The target is the bacterial large ribosomal subunit protein uL30.

Target sequence: MWYLTDKKAKAMGKIRITQIRSQINRPKNQKLTLEALGLKKNQQSVEHEETPQIKGMVNKVKHLVKVENV

Starting nanobody, numbered sequentially along its chain: EVQLVESGGGLVQPGGSLRLSCAASGFTFSKYEMSWVRQAPGKGLEWVATIFHKRNFIDYVDSVKGRFTISRDNAKKSLYLQMNSLRAEDTAVYYCAALYFDESSRRYVAMYRGQGTLVTVSS

Here is the predicted structure of the unmutated complex.
Amino acid sequence: MWYLTDKKAKAMGKIRITQIRSQINRPKNQKLTLEALGLKKNQQSVEHEETPQIKGMVNKVKHLVKVENV
Amino acid sequence: EVQLVESGGGLVQPGGSLRLSCAASGFTFSKYEMSWVRQAPGKGLEWVATIFHKRNFIDYVDSVKGRFTISRDNAKKSLYLQMNSLRAEDTAVYYCAALYFDESSRRYVAMYRGQGTLVTVSS
Repeated sequence: MWYLTDKKAKAMGKIRITQIRSQINRPKNQKLTLEALGLKKNQQSVEHEETPQIKGMVNKVKHLVKVENV
Repeated sequence: EVQLVESGGGLVQPGGSLRLSCAASGFTFSKYEMSWVRQAPGKGLEWVATIFHKRNFIDYVDSVKGRFTISRDNAKKSLYLQMNSLRAEDTAVYYCAALYFDESSRRYVAMYRGQGTLVTVSS
């Protein structure tokens, strides 16, 4: 399992991602990225391990979300 | 048991091309999001591209858009990365990664990575 391997190489944190802006009238890729993060509506939150894939997705929609370390 | 085996890395001159492959086994390939990540010498892991199993969604880090193409063949349980117009900054170990998103919990509940294949772009 990759997560355990990455913890040995470098500490991986957990992050809480909250959607703070509407998906309406956003480019299709931004909507799909929010869906891939598990976000469907404003004020909804999810928690994920801060893997490279999650960081990439968050970066694509950073103007639509708030990110907190947990 | 899950296995991801990357191949196709090598030494190439700037402007050249390489095609990476990843053979997968031990899980239901068609239900996993597949990604390439890379690690340049002395750097952390950087996400490169993801191809999602549904909604025909593909995304790339900005630095590789227009040069790299991710694809998958679910029948062959294989993931590919076509890399064109390679630059020195593309030098890295490239890893195949598989992630399973559980819709009911809205979480990624399985994450696997291969051992990597080295790509060196140098004159």

All structures here are computer models, and all effects on binding are predicted from them rather than measured.

## Step 1

Problem: What does F57L/D59W, in the nanobody's CDR2, do to predicted binding?

Solution: It becomes far weaker, so the starting sequence remains the working design. Binder F57 lies against target N29, L32 and T33, while binder D59 forms a salt bridge with target K60. The variant cannot be placed reliably on the target. Losing the ring, losing the charge or adding a bulky tryptophan could each be responsible.

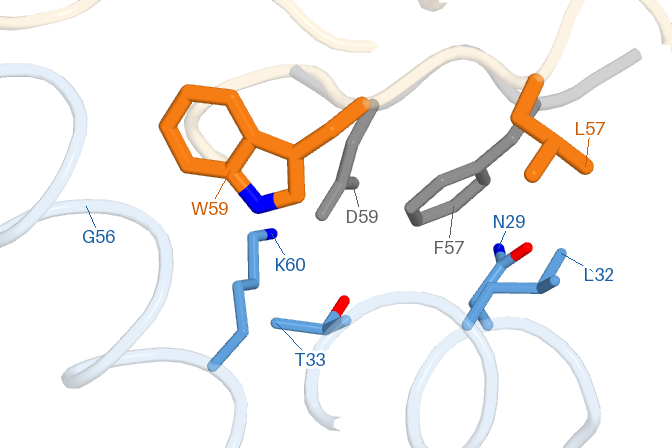
F57L/D59W laid onto the earlier pose, with old side chains in gray, new ones in orange and target N29, L32, T33, G56 and K60 in blue. In every panel, a dashed line is a polar contact in that particular model; the text goes by what most predictions agree on, which may be fewer bonds.

## Step 2

Problem: How does the design respond to M111N in CDR3?

Solution: Predicted binding is greatly improved, and M111N enters the working design. The methionine rests against target T51, whereas asparagine only grazes target T5, T51 and Q53. Binder Y108 also loses its packing with target M57, and binder R113 with target W2. These contacts do not explain the gain, though a small polar side chain may suit the polar surroundings better.

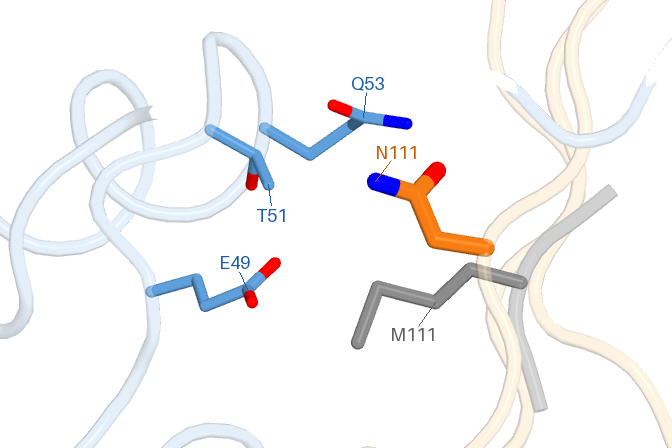
M111N beside target E49, T51 and Q53.

## Step 3

Problem: Y108L trades a CDR3 aromatic ring for a branched aliphatic group. What follows?

Solution: The mutation is predicted to be highly damaging and is dropped. Binder Y108 hydrogen-bonds to the backbone of target A36 and packs against target H48 and I54. With leucine, no dependable binding arrangement emerges, probably because it has neither the hydroxyl nor the reach of tyrosine.

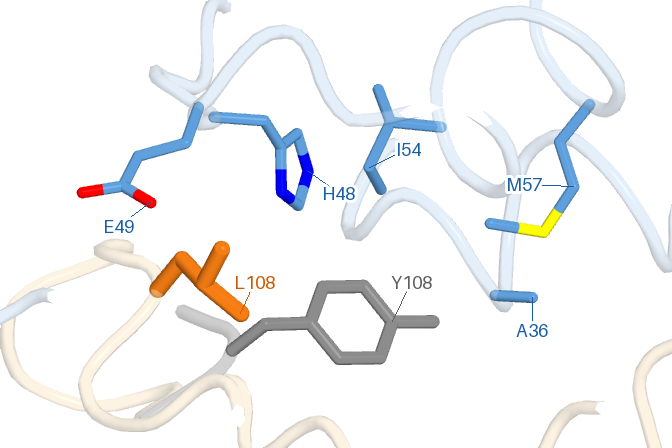
Y108L among target A36, H48, I54 and M57.

## Step 4

Problem: What is expected of S35L/D59E, spanning CDR1 and CDR2?

Solution: The variant is predicted to bind far worse and is set aside. Binder S35 lightly touches target Q53, and binder D59 pairs with target K60. The new contacts are too uncertain to describe. Glutamate keeps the charge, so its extra length or crowding by leucine may be at fault.

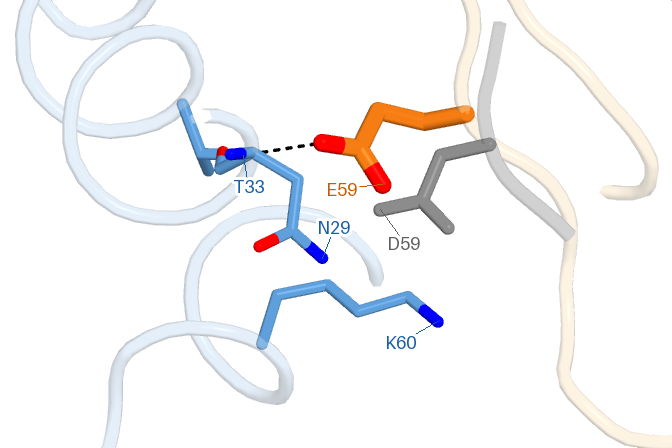
D59E near target N29, T33 and K60.

## Step 5

Problem: How does R55G/N111Q, in CDR2 and CDR3, compare with the working design?

Solution: Predicted binding is sharply reduced, and neither mutation is kept. Binder R55 lies along target L32 and forms a salt bridge with target E35, neither of which glycine's lone hydrogen can reproduce. Glutamine lengthens the lightly engaged binder N111. The variant has no trustworthy pose, and the two effects cannot be separated.

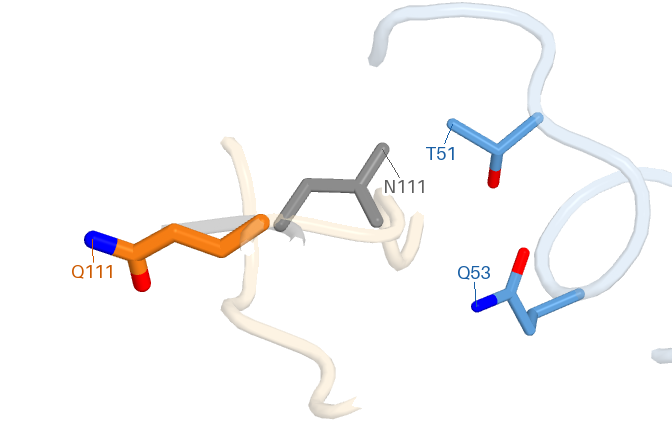
N111Q laid onto the earlier pose, next to target T51 and Q53.

## Step 6

Problem: S35T/Y112A adds a methyl group in CDR1 and removes a ring in CDR3. What is the result?

Solution: The pair is predicted to be strongly deleterious, so the working design stands. Binder Y112 packs against target Y3, and binder S35 just reaches target Q53. How the variant would sit is unclear. Lost aromatic packing is a plausible cause, but threonine may contribute too.

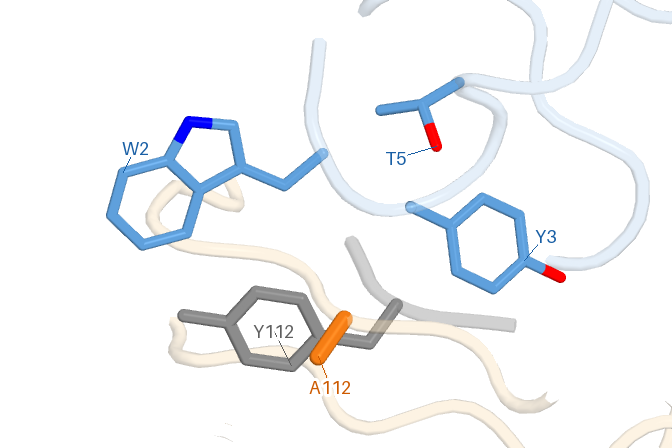
Y112A with target W2, Y3 and T5.

## Step 7

Problem: Which way does F57I/L99E, in CDR2 and CDR3, move the prediction?

Solution: Predicted binding is much weaker, and the pair is discarded. Binder F57 covers target N29, L32 and T33, and binder L99 leans on target Q53. No reliable complex forms in the model. Isoleucine may be a poor substitute for a flat ring, and partly burying a glutamate may be costly.

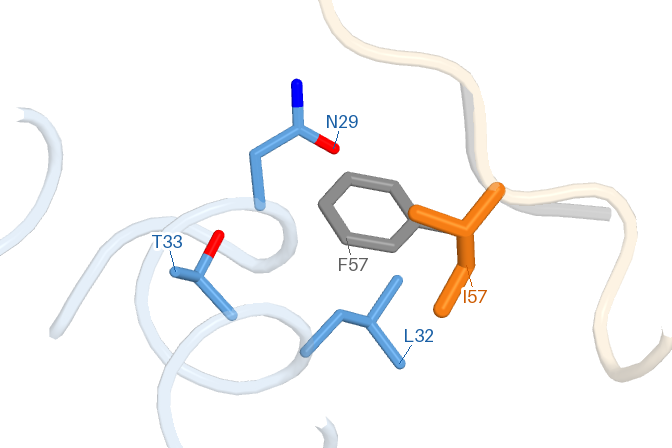
F57I laid onto the earlier pose, facing target N29, L32 and T33.

## Step 8

Problem: F52R/R106T adds an arginine to CDR2 and takes one from CDR3. How does it fare?

Solution: It is predicted to bind much worse and is not adopted. Binder F52 sits on nonpolar target A36 and M57. Binder R106 hydrogen-bonds to the backbone of target G38 and packs against that residue and target Q44. The variant's placement is uncertain, but a charge probably suits the nonpolar patch poorly, and threonine may be too short to reach the backbone.

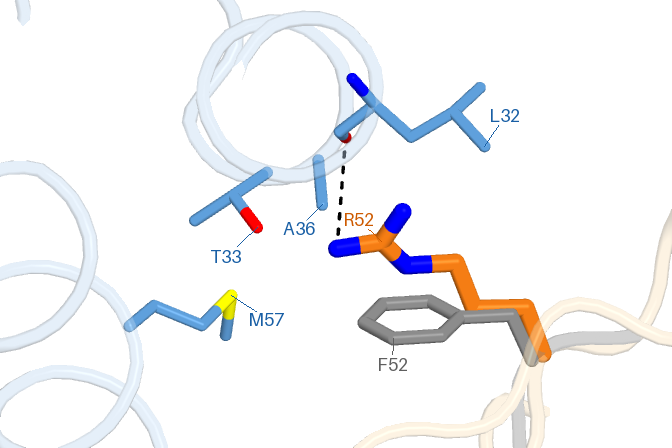
F52R near target L32, T33, A36 and M57.

## Step 9

Problem: What happens when F52Y/L99S brings a hydroxyl into each of CDR2 and CDR3?

Solution: Predicted binding is greatly reduced, leaving the working design as it is. Tyrosine keeps the phenylalanine's packing with target A36 and M57, and serine exchanges leucine's packing against target Q53 for a hydrogen bond. The nanobody also shifts on the target. The contacts alone do not explain so large a loss, but they show that a new hydrogen bond guarantees no gain.

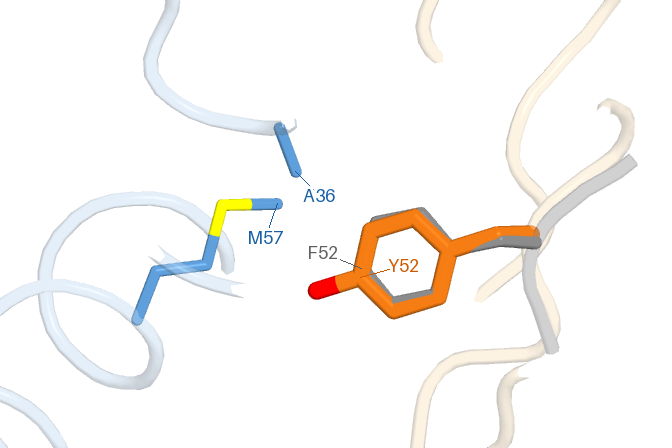
F52Y against target A36 and M57.

## Step 10

Problem: What effect does F101S/Y112R, wholly within CDR3, have?

Solution: It is predicted to be severely damaging and is left behind. Binder F101 rests on target G38, and binder Y112 on target Y3, while the variant finds no convincing pose. Glycine leaves backbone exposed for a flat ring to cover, and tyrosine is a natural aromatic partner, so either binder ring could matter.

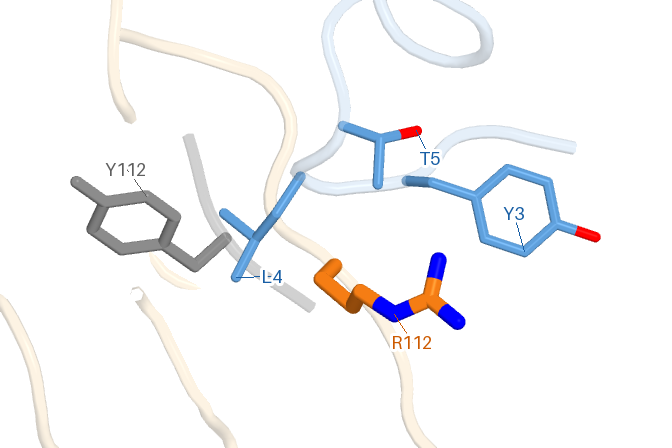
Y112R beside target Y3, L4 and T5.

## Step 11

Problem: What does the CDR2 mutation F57L do alone?

Solution: Predicted binding is far weaker, so phenylalanine stays. Its ring spans target N29, L32 and T33, whereas leucine retains only L32. The site appears to need a broad surface as well as hydrophobicity. This fits steps 1 and 7, though it does not clear their other mutations.

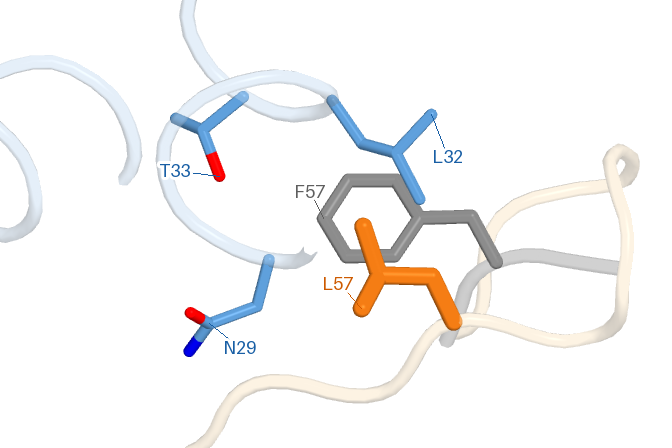
F57L with target N29, L32 and T33.

## Step 12

Problem: R107L removes a positive charge from CDR3. Does the prediction change?

Solution: The mutation is predicted to be roughly neutral and is not carried forward. Binder R107 sits close to the similarly charged target K14. Leucine removes that pairing and brushes target E47 and H48. The repulsion may be mild to begin with, perhaps because water screens it.

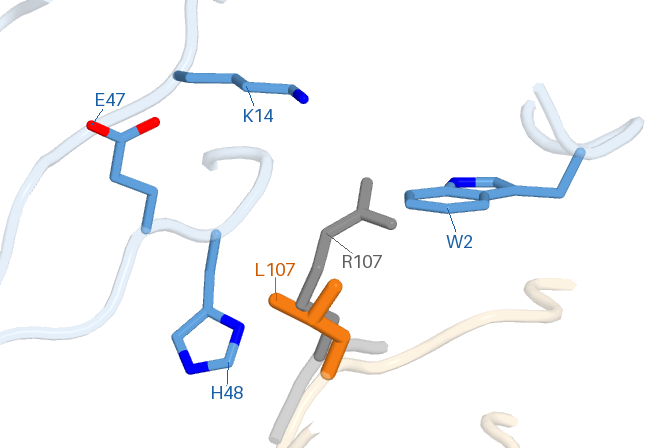
R107L near target W2, K14, E47 and H48.

## Step 13

Problem: What comes of making CDR3 more hydrophobic with S105L?

Solution: Predicted binding is essentially unchanged, and the working design keeps serine. Neither side chain makes lasting contact with the target, so the added nonpolar surface presumably has nothing to pack against.

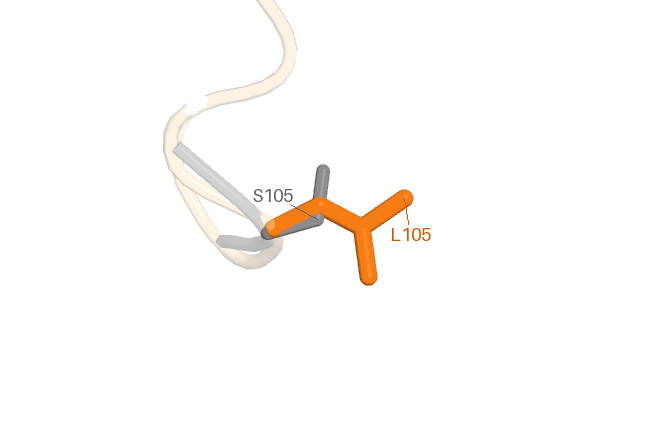
S105L, with no target residue near enough to draw.

## Step 14

Problem: How does an aromatic side chain, introduced by N111Y in CDR3, perform?

Solution: The variant is predicted to bind worse, and asparagine is retained. Tyrosine replaces light contact with target T5, T51 and Q53 by firmer packing on T51, and binder Y108 regains target M57. This resembles the pattern with the original methionine, suggesting that a larger, less polar group is unfavorable here despite the closer contact.

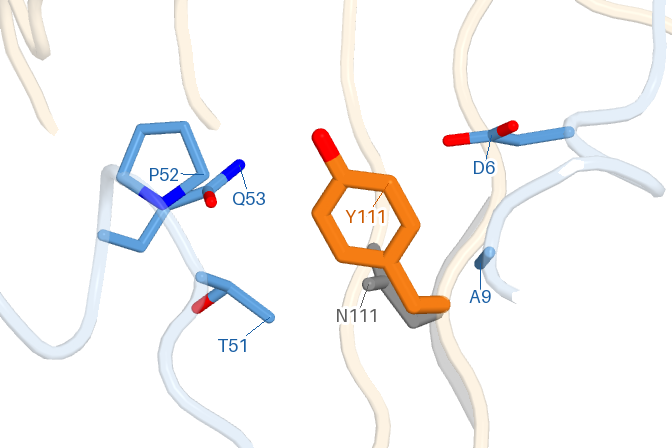
N111Y among target D6, A9, T51, P52 and Q53.

## Step 15

Problem: What is the outcome of R55W/Y108N, in CDR2 and CDR3?

Solution: The pair is predicted to be highly deleterious and is rejected. Tryptophan makes no stable contact, giving up arginine's hold on target L32 and E35. Asparagine loses tyrosine's contacts with target A36 and I54, keeps H48 and hydrogen-bonds to the backbone of E49, while its own backbone bonds to that of target E47.

The nanobody also moves. Binder F57 exchanges target N29 for A36, binder D59 bonds to target T33, and binder L99 meets target I54. Binder V37 and F52 lose target Q53 and M57, respectively. The new contacts apparently fail to make up for the old ones.

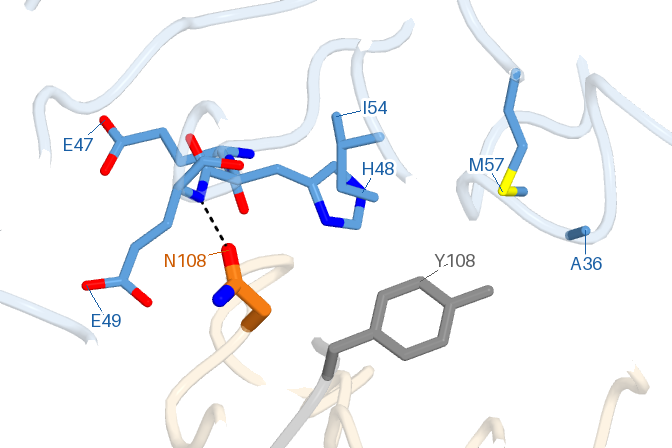
Y108N with target A36, E47, H48, E49, I54 and M57.

## Step 16

Problem: What does the CDR3 pair L99M/A110K do?

Solution: Predicted binding is stronger, and both mutations join the working design. Methionine packs against target Q53 as leucine does, and binder position 110 has no persistent target contact before or after. Elsewhere, binder Y108 regains target M57 and binder N111 now hydrogen-bonds to target Q53. The pair may help the loop settle, but neither mutation can be credited alone.

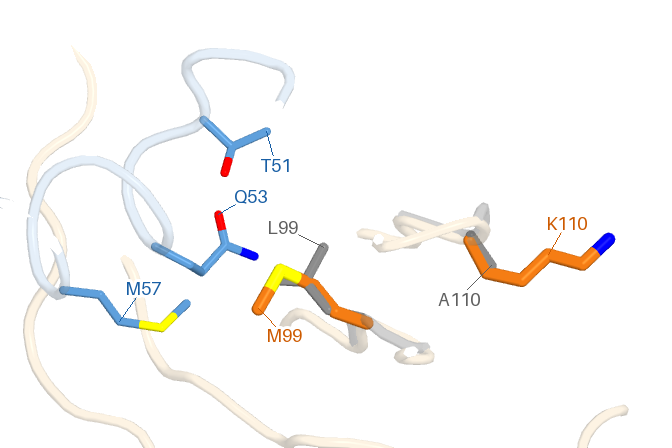
L99M/A110K near target T51, Q53 and M57.

## What the target wants

The best design overall is L99M/A110K/M111N, which has a confidently modelled interface and is predicted to bind far better than the start.

Final sequence: EVQLVESGGGLVQPGGSLRLSCAASGFTFSKYEMSWVRQAPGKGLEWVATIFHKRNFIDYVDSVKGRFTISRDNAKKSLYLQMNSLRAEDTAVYYCAAMYFDESSRRYVKNYRGQGTLVTVSS

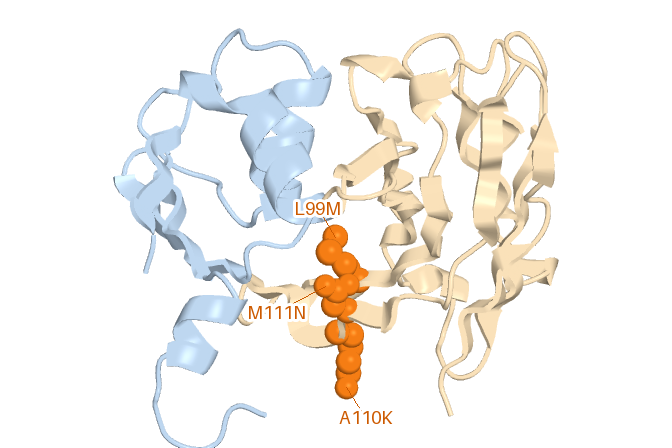
The final complex, with the target in pale blue, the nanobody in pale orange and the side chains of L99M/A110K/M111N as orange spheres.

The predictions most clearly favor phenylalanine at binder position 57, spread over target N29, L32 and T33, and tyrosine at binder position 108, bonded to the backbone of target A36 and packed against H48 and I54. At binder position 111, beside target Q53, they prefer small, polar asparagine to methionine or tyrosine. Each preference is supported by a single mutation.

Paired mutations give less certain support for keeping binder F52 on target A36 and M57, binder F101 and R106 at target G38, a small serine at binder position 35 and tyrosine at 112. The same holds for the complementary charges of binder R55 opposite target E35 and binder D59 opposite target K60. Binder M99 and K110 are favored together. Framework residues V37, L45, W47, Y60 and D62 also contact the target helix running from P52 to K60, but remain untested.

The predictions argue against replacing the key rings with aliphatic side chains, adding bulk at binder position 111 and, more tentatively, disturbing the salt bridges or placing charges at binder positions 52 and 99. Leucine at binder position 105 or 107 is predicted to be tolerated but brings no gain.